User: What surface does this antibody Fv cover on its target, bacterial 6-carboxy-5,6,7,8-tetrahydropterin synthase?

Target sequence: MPKWIVSKSIEIDASHIVEGYNGPCARLHGHRWRIEASIIVEKLNEIGIGIDFSEIKQKLENLNLDHQHLNDIISPATAESLAKYIFDTLKQQGLNVLKVTVWETPNNKIEYSDD

Starting Fv: VH: QVQLQESGAELVRPGASVKLSCKASGYTSNVYLINWVKQRPGQGLEWIGNIIMPPDYINYNQKFKDKATLTVDKSSNTAYIQLSSPTSEDSAVYYCTRKENNVQYWGQGTTLTVSA VL: DIQLTQSPALMSASPGEKVTMTCSASSSIYTVYWYQQKPRSSPKPWIYLTSNLASGVPARFSGSGSGTSYSLTISSMEAEDAATYYCQQSSYNLITFGGGTKLELK

This is the structural model for those sequences.
């Protein structure tokens, strides 16, 4: 059965405190995060489109994560938790999510999916 | 300063649906996140679930999934918990909480009594 | 589901004594929060992110721990410290509370 995977990313500026054993003092960090949703589409509409990139973008923007302190929204406030939160949210909204990818920095990414 | 104002005490008969409210103010975030916590007399704290708006994400403790329904009225910044088919086991104080800058602020609690 | 076990469930201390209570997790967690609750009052935030004191909390309180073992310590007991203390964890937006440690003035 053919399928398409439609991906869209946005960037947000958000702060977090790294939670863990070896953090004797909480240190506030700000990052420019890149978050990306990859959506499985099995059917196309009459003009050959599965899901509009702008729809995925709008759903990511509607998370309102930009300029937020992530520790107030997710716990632990890690790239892993952020990816899972976004995945679970989009799935609850009815999207067939393949995975969510989060870059904490340009060179470090986390991918979250379930099977 | 974050403030959470909960509705007044309720006395209900078994099976009569009940809805408790929590109005939040004094926060700086444009994400509305409210937790609900149950405490029976002389007992500890139990997390019921939370609602995050936007994006209207709801998280339930599995124990309460079929008991509680969480909603938010964004226009009034009011969160609600509705308890289905209340029994005496649902008699408790119900708190709403909100995290702001790593600190969890608590409402004053709403006492629910389900009569025998 | 992660369970938090607080020990002891009940303890007493005289003024000036050092108090230590524990919060043990059934599996490794990232951090704990502590709350103080007095009778007929809502819980108050006490310690966040394992070791940080909430606003207005006296310096005699401290928190520590990692993995599955966390503690709250009062260096010198005062009468106003008599209360029930709860620990809490959050993992992937699922919240668990411990059963509480009731601290009484001796």
């Amino acid at each position: 059965m053919p399928k398409w995977i439609v991906s869209k990313s946005i960037e947000i500026d958000a702060s977090h405190i790294v939670e863990g054993y070896n953090g004797p003092c909480a240190r506030l960090h700000g990052h420019r995060w890149r978050i990306e949703a990859s959506i499985i589409v099995e059917k196309l509409n009459e003009i050959g489109i599965g899901i509009d990139f702008s729809e995925i973008k709008q759903k990511l923007e509607n998370l309102n994560l930009d300029h937020q302190h992530l520790n107030d929204i997710i716990s632990p406030a890690t790239a892993e938790s952020l990816a899972k939160y976004i995945f679970d949210t989009l799935k609850q909204q009815g999207l067939n999510v393949l995975k969510v990818t989060v870059w904490e920095t340009p060179n470090n990414k986390i991918e979250y999916s379930d099977d | 300063q974050v403030q959470l104002q909960e509705s007044g005490a309720e006395l209900v008969r078994p099976g009569a649906s009940v809805k408790l409210s929590c109005k939040a103010s004094g926060y700086t975030s444009n994400v509305y996140l409210i937790n609900w916590v149950k405490q029976r007399p002389g007992q500890g704290l139990e997390w019921i679930g939370n609602i995050i708006m936007p994006p209207d994400y709801i998280n339930y403790n599995q124990k309460f999934k079929d008991k509680a329904t969480l909603t938010v009225d964004k226009s009034s910044n009011t969160a609600y918990i509705q308890l289905s088919s209340p029994t005496s086991e649902d008699s408790a104080v119900y708190y709403c909480t909100r995290k702001e800058n790593n600190v969890q602020y608590w409402g004053q609690g709403t006492t629910l009594t389900v009569s025998a | 589901d992660i369970q938090l076990t607080q020990s002891p469930a009940l303890m007493s201390a005289s003024p000036g004594e050092k108090v230590t209570m524990t919060c043990s997790a059934s599996s490794s967690i990232y951090t704990v929060y502590w709350y103080q609750q007095k009778p007929r009052s809502s819980p108050k935030p006490w310690i966040y992110l394992t070791s940080n004191l909430a606003s207005g909390v006296p310096a005699r309180f401290s928190g520590s721990g990692s993995g599955t073992s966390y503690s709250l310590t009062i260096s010198s007991m005062e009468a106003e410290d008599a209360a029930t203390y709860y620990c809490q964890q959050s993992s992937y937006n699922l919240i668990t509370f411990g059963g509480g440690t009731k601290l009484e003035l001796k």

Reply: It covers a patch of helices and loops. VH lies over the target's L63 to I73 stretch and a helix running from Y85 to Q93. VL meets the target's loop residues I17, E19, S75 and P76, along with helical S81 and K84. Numbering is sequential along each chain. Every structure and outcome here is computed, and none is measured.

User: Each round makes a substitution in the incumbent, the best design so far. Would you expect VH I52P to help the Fv engage the target?

Reply: No, it should hinder engagement severely. VH I52, in CDR-H2, packs against the target's Y85, and with proline there the Fv has no reliable modelled pose. Proline restricts the backbone and may distort the loop, though no new contacts are available to confirm that. The starting design remains the incumbent.

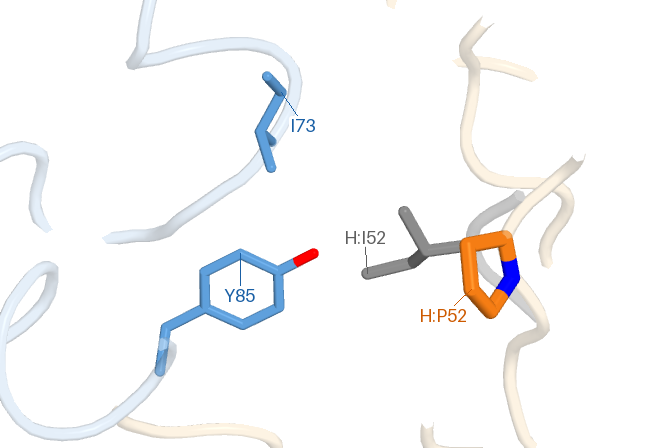
VH I52P near target I73 and Y85, with the variant laid onto the earlier pose, the old side chain gray, the new one orange and target residues blue. Dashes in these pictures mark polar contacts in a single prediction; the text follows the consensus of the predictions, so the two can differ.

User: Is binding diminished in the VH L33I variant?

Reply: Yes, predicted binding is greatly diminished. VH L33, in CDR-H1, rests against the target's I73, while the isoleucine variant cannot be placed with confidence. Both side chains are hydrophobic, but isoleucine branches closer to the backbone and may fit this site poorly. Leucine stays.

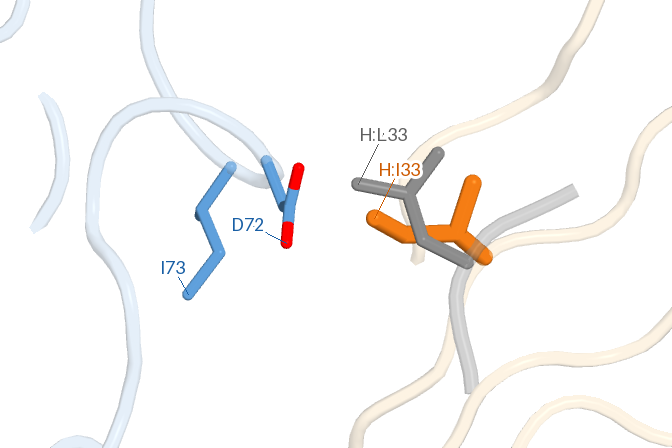
VH L33I beside target D72 and I73.

User: VL S90D: good idea or bad idea for binding?

Reply: Good idea, as predicted affinity rises. VL S90, in CDR-L3, hydrogen-bonds to the target's S75 through its backbone, whereas aspartate uses its side chain. A carboxylate is a good acceptor, which probably suits this polar loop residue. Elsewhere, VL Y30 gains packing on target E19, while VH K99 loses its packing on target D72 and VL L49 draws away from target I17. The variant becomes the incumbent.

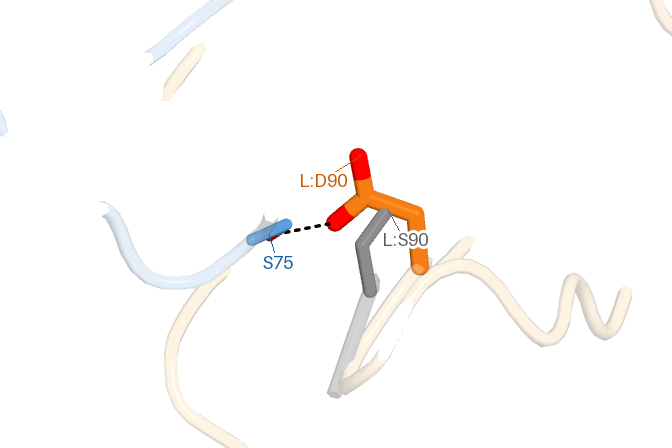
VL S90D next to target S75.

User: Would you expect VL Y92R to help?

Reply: No, it should hinder engagement badly. VL Y92, also in CDR-L3, shares a backbone hydrogen bond with the target's S75 and packs against S81 and K84. Arginine gives all this up and only grazes S75. The flat ring likely holds the loop against the helix in a way that a flexible, positive side chain near a lysine cannot. Tyrosine is kept.

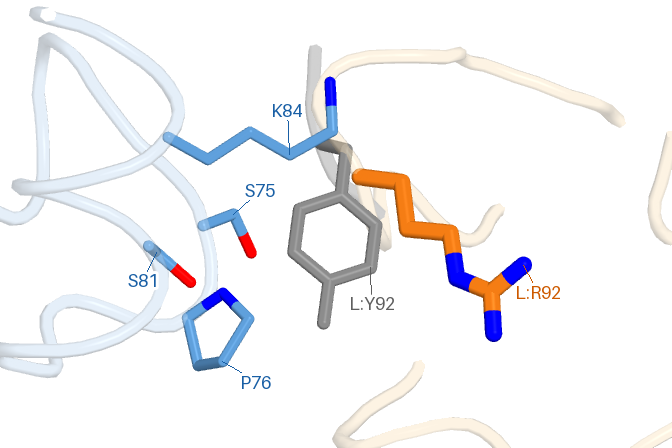
VL Y92R with target S75, P76, S81 and K84.

User: Is binding diminished with VH D56E?

Reply: No, it is predicted to be about the same. This CDR-H2 position only brushes the target's Q92 with either residue. Lengthening an acid at the edge of the interface seems to matter little, despite small packing shifts elsewhere, and the incumbent stands.

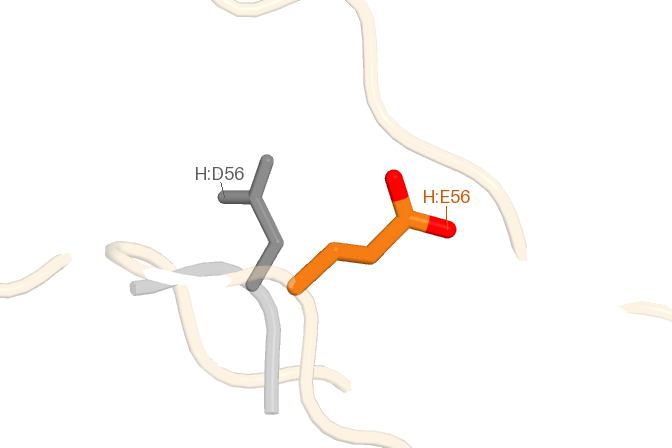
VH D56E, with no target residue close enough to be drawn.

User: What about VL N93D, good idea or bad?

Reply: Bad idea, since predicted binding drops. VL N93, in CDR-L3, hydrogen-bonds to the backbone of the target's I73. Aspartate instead forms a salt bridge with target K84, but also sits near the negative D88, and VL Y92 stops packing on K84. The new ion pair apparently does not repay the lost contacts and the repulsion. Asparagine stays.

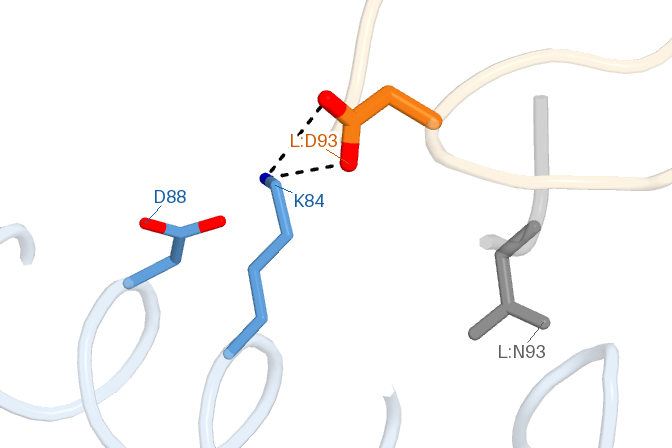
VL N93D near target K84 and D88, with the old binder laid onto the new pose.

User: Would you expect VH Y32R to help the Fv engage?

Reply: Yes, it should help. VH Y32, in CDR-H1, makes no lasting contact with the target. Arginine hydrogen-bonds to the backbone of the target's L63 and N64, bonds to Q68, and packs against N64 and I73. Its length and donor-rich tip seem well matched to the backbone carbonyls here. VH S29 and N30 lose their hydrogen bonds to this same stretch, so arginine appears to take over their role. It is carried forward.

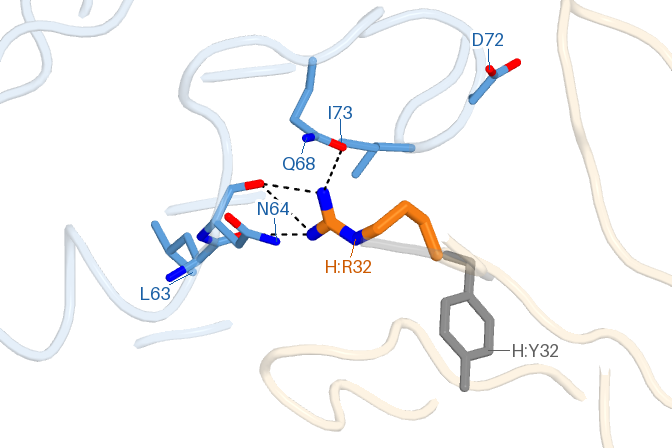
VH Y32R among target L63, N64, Q68, D72 and I73.

User: Is binding diminished in the VL L49W variant?

Reply: No, the prediction is that it is enhanced. In the incumbent, VL L49 of CDR-L2 packs only on the target's E19. Tryptophan covers both I17 and E19 and adds a hydrogen bond to E19, plausibly because its ring offers a broad surface together with an NH donor. CDR-H3 also shifts: VH N102 gains hydrogen bonds to target N71 and S75, while VH K99 loses its bond to the N71 backbone. This is the new incumbent.

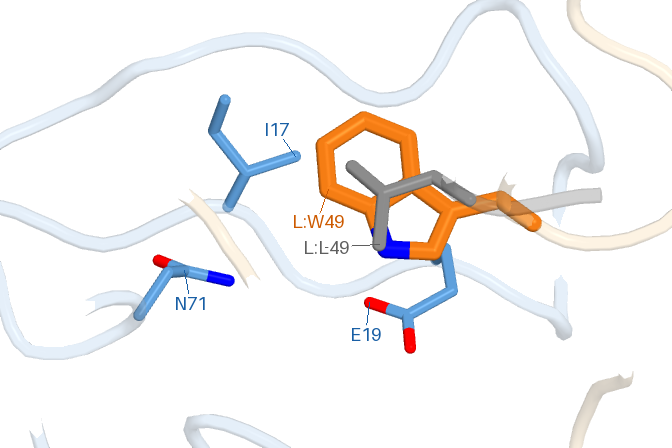
VL L49W with target I17, E19 and N71.

User: Is VL N52F a good idea or a bad one?

Reply: Neither, really. Predicted binding holds steady. VL N52, in CDR-L2, just skims the target's P24, and phenylalanine finds no stable contact. There seems to be little to lose at this rim position, and the ring adds nothing, so it is not adopted.

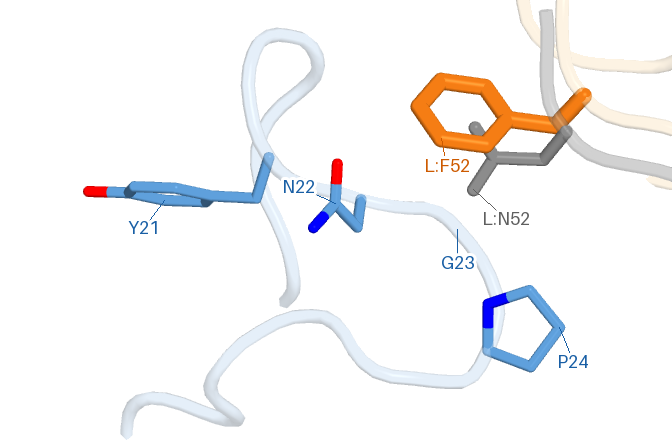
VL N52F near target Y21, N22, G23 and P24.

User: Would you expect VH I52V to help?

Reply: No, modelled engagement seems unaffected. Valine packs on the target's Y85 just as isoleucine does. Taken with the proline result, this suggests that the position tolerates a smaller branched hydrophobe provided the backbone is not constrained. The incumbent keeps isoleucine.

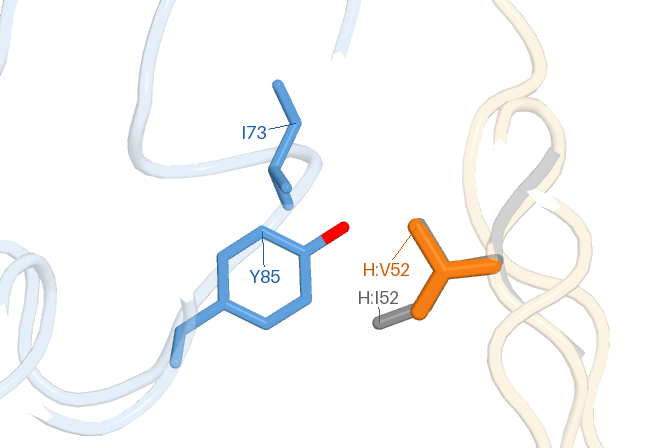
VH I52V beside target I73 and Y85.

User: Does VH L33R diminish binding?

Reply: Yes, it is diminished in the prediction. VH L33 now has only glancing contact with the target's D72 and I73. Arginine extends toward I74 and S75 as well but grips none of them. Meanwhile, VH K99, N101 and N102 lose hydrogen bonds to target I74, H69 and N71, respectively. Since isoleucine also fares poorly, leucine's shape may matter mainly for supporting nearby CDR-H3. It stays.

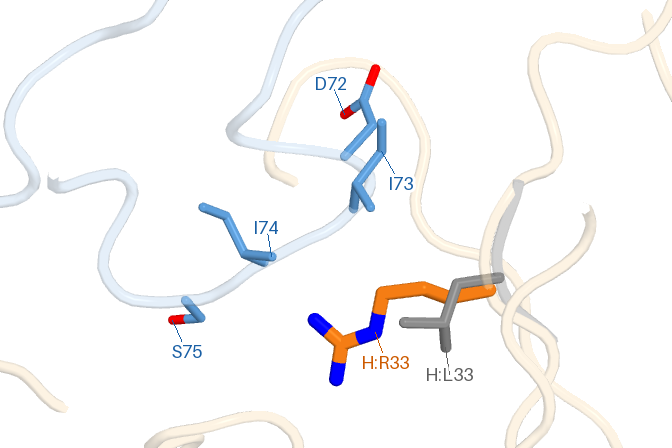
VH L33R alongside target D72, I73, I74 and S75.

User: VL N52L: good idea or bad idea?

Reply: Neither, with computed affinity about level. Leucine packs against the target's G23 and P24, where asparagine hardly reaches P24. That extra contact brings no clear benefit, which fits with phenylalanine in suggesting that this position contributes little. The incumbent is unchanged.

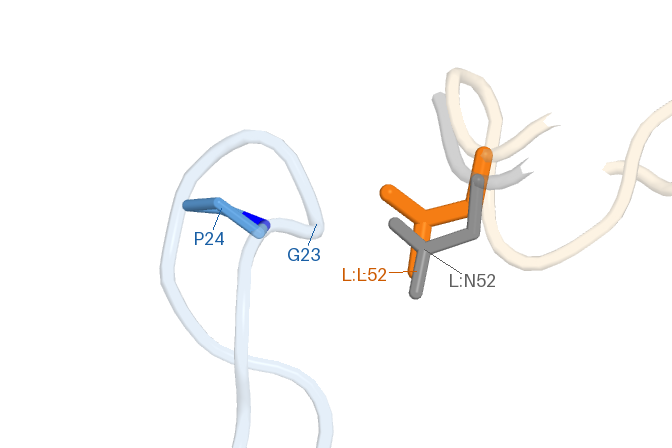
VL N52L next to target G23 and P24.

User: Would you expect VH R32Y to help?

Reply: No, it should hinder engagement greatly. Restoring tyrosine removes arginine's hydrogen bonds to the target's L63, N64 and Q68 and its packing on N64, D72 and I73, and the ring again has no steady partner. VH S29 and N30 recover bonds to target Q68, but VH K99 and N101 lose theirs to target I74 and H69. Arginine thus appears to anchor CDR-H1 and help seat CDR-H3, and it is retained.

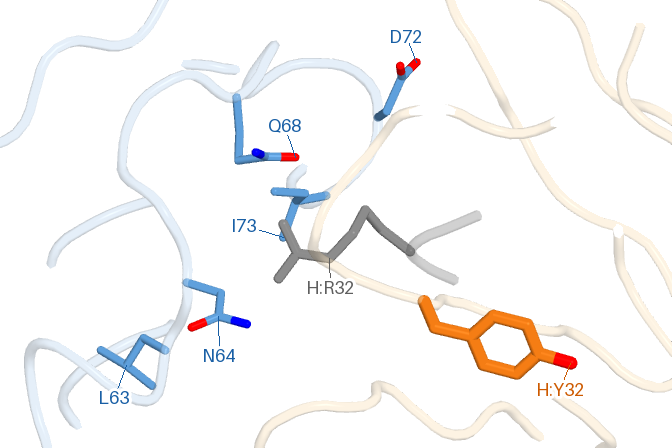
VH R32Y among target L63, N64, Q68, D72 and I73.

User: Is binding diminished in the VH N102D variant?

Reply: Yes, predicted binding falls sharply. VH N102, in CDR-H3, packs on the target's N71 and hydrogen-bonds with N71, S75 and the backbone of I74. Aspartate bonds instead to target H69 and, through its backbone, to D72, which leaves its charge close to that acid. Losing the amide donor and adding repulsion probably unsettle the loop, as VH K99 and N101 also lose their bonds to target I74 and H69. Asparagine is kept.

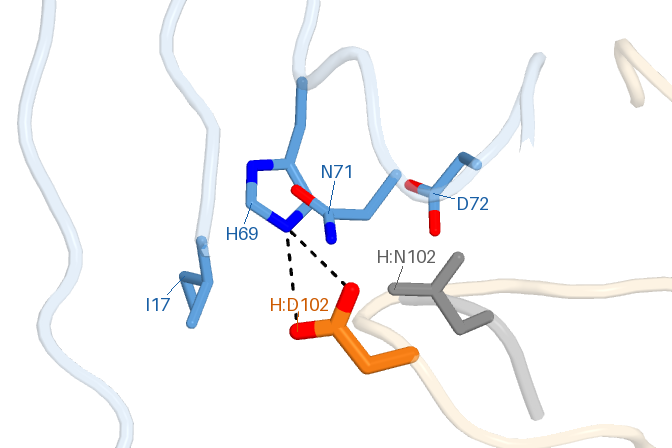
VH N102D with target I17, H69, N71 and D72, with the old binder laid onto the new pose.

User: And VL S51D, good idea or bad?

Reply: Neither, as predicted binding barely moves. VL S51, in CDR-L2, lies at the fringe of the target's P24, and aspartate makes no persistent contact. The added charge seems too peripheral to matter, so the incumbent stands.

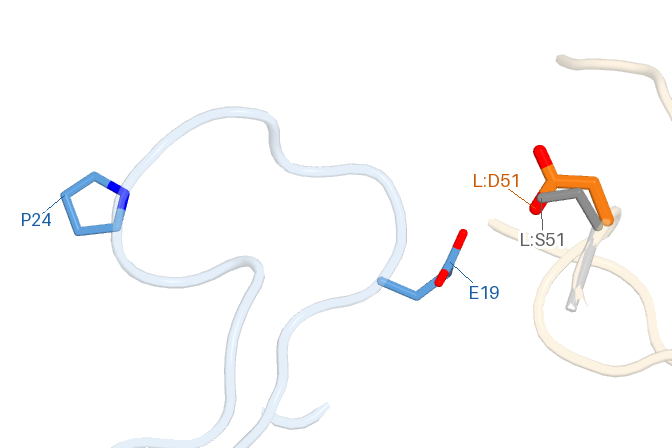
VL S51D near target E19 and P24.

User: Which design comes out best overall?

Reply: The one carrying VH Y32R, VL L49W and VL S90D. It is predicted to bind far better than the starting Fv, and its interface is modelled with confidence.

Final Fv: VH: QVQLQESGAELVRPGASVKLSCKASGYTSNVRLINWVKQRPGQGLEWIGNIIMPPDYINYNQKFKDKATLTVDKSSNTAYIQLSSPTSEDSAVYYCTRKENNVQYWGQGTTLTVSA VL: DIQLTQSPALMSASPGEKVTMTCSASSSIYTVYWYQQKPRSSPKPWIYWTSNLASGVPARFSGSGSGTSYSLTISSMEAEDAATYYCQQDSYNLITFGGGTKLELK

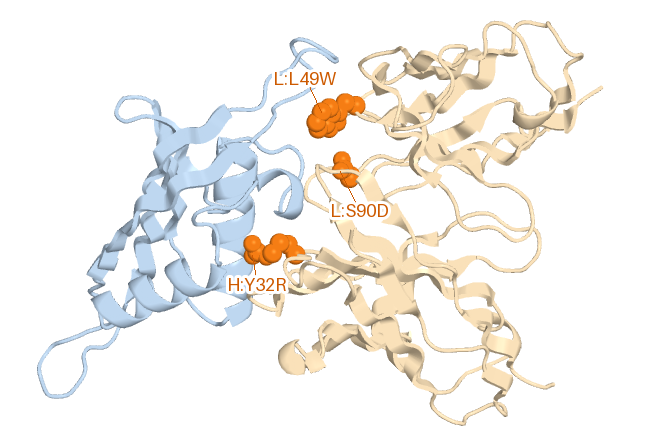
The whole final complex, with the target pale blue, the binder pale orange and the side chains that differ from the start as orange spheres.

User: So what does this target want from a binder?

Reply: The predictions favor hydrogen bonds along the target's L63 to S75 stretch, much of it to the backbone. That means a long donor, arginine, at VH 32, neutral amides at VH 102 and VL 93, and an acceptor, aspartate, at VL 90 facing target S75. VH K99 and N101 add to this network.

Around it, they favor aromatic packing: tryptophan at VL 49 over target I17 and E19, and tyrosine at VL 92 against target S81 and K84. A branched hydrophobe at VH 52, isoleucine or valine, suits target Y85. VH P55 and Y57 also cover that helix, though no substitution tests them.

They disfavor acids that approach the target's D72 or D88, even when a salt bridge comes with them, as well as proline at VH 52, arginine at VL 92, and isoleucine or arginine in place of VH L33. The substitutions tried at the rim, at VH 56, VL 51 and VL 52, make little predicted difference.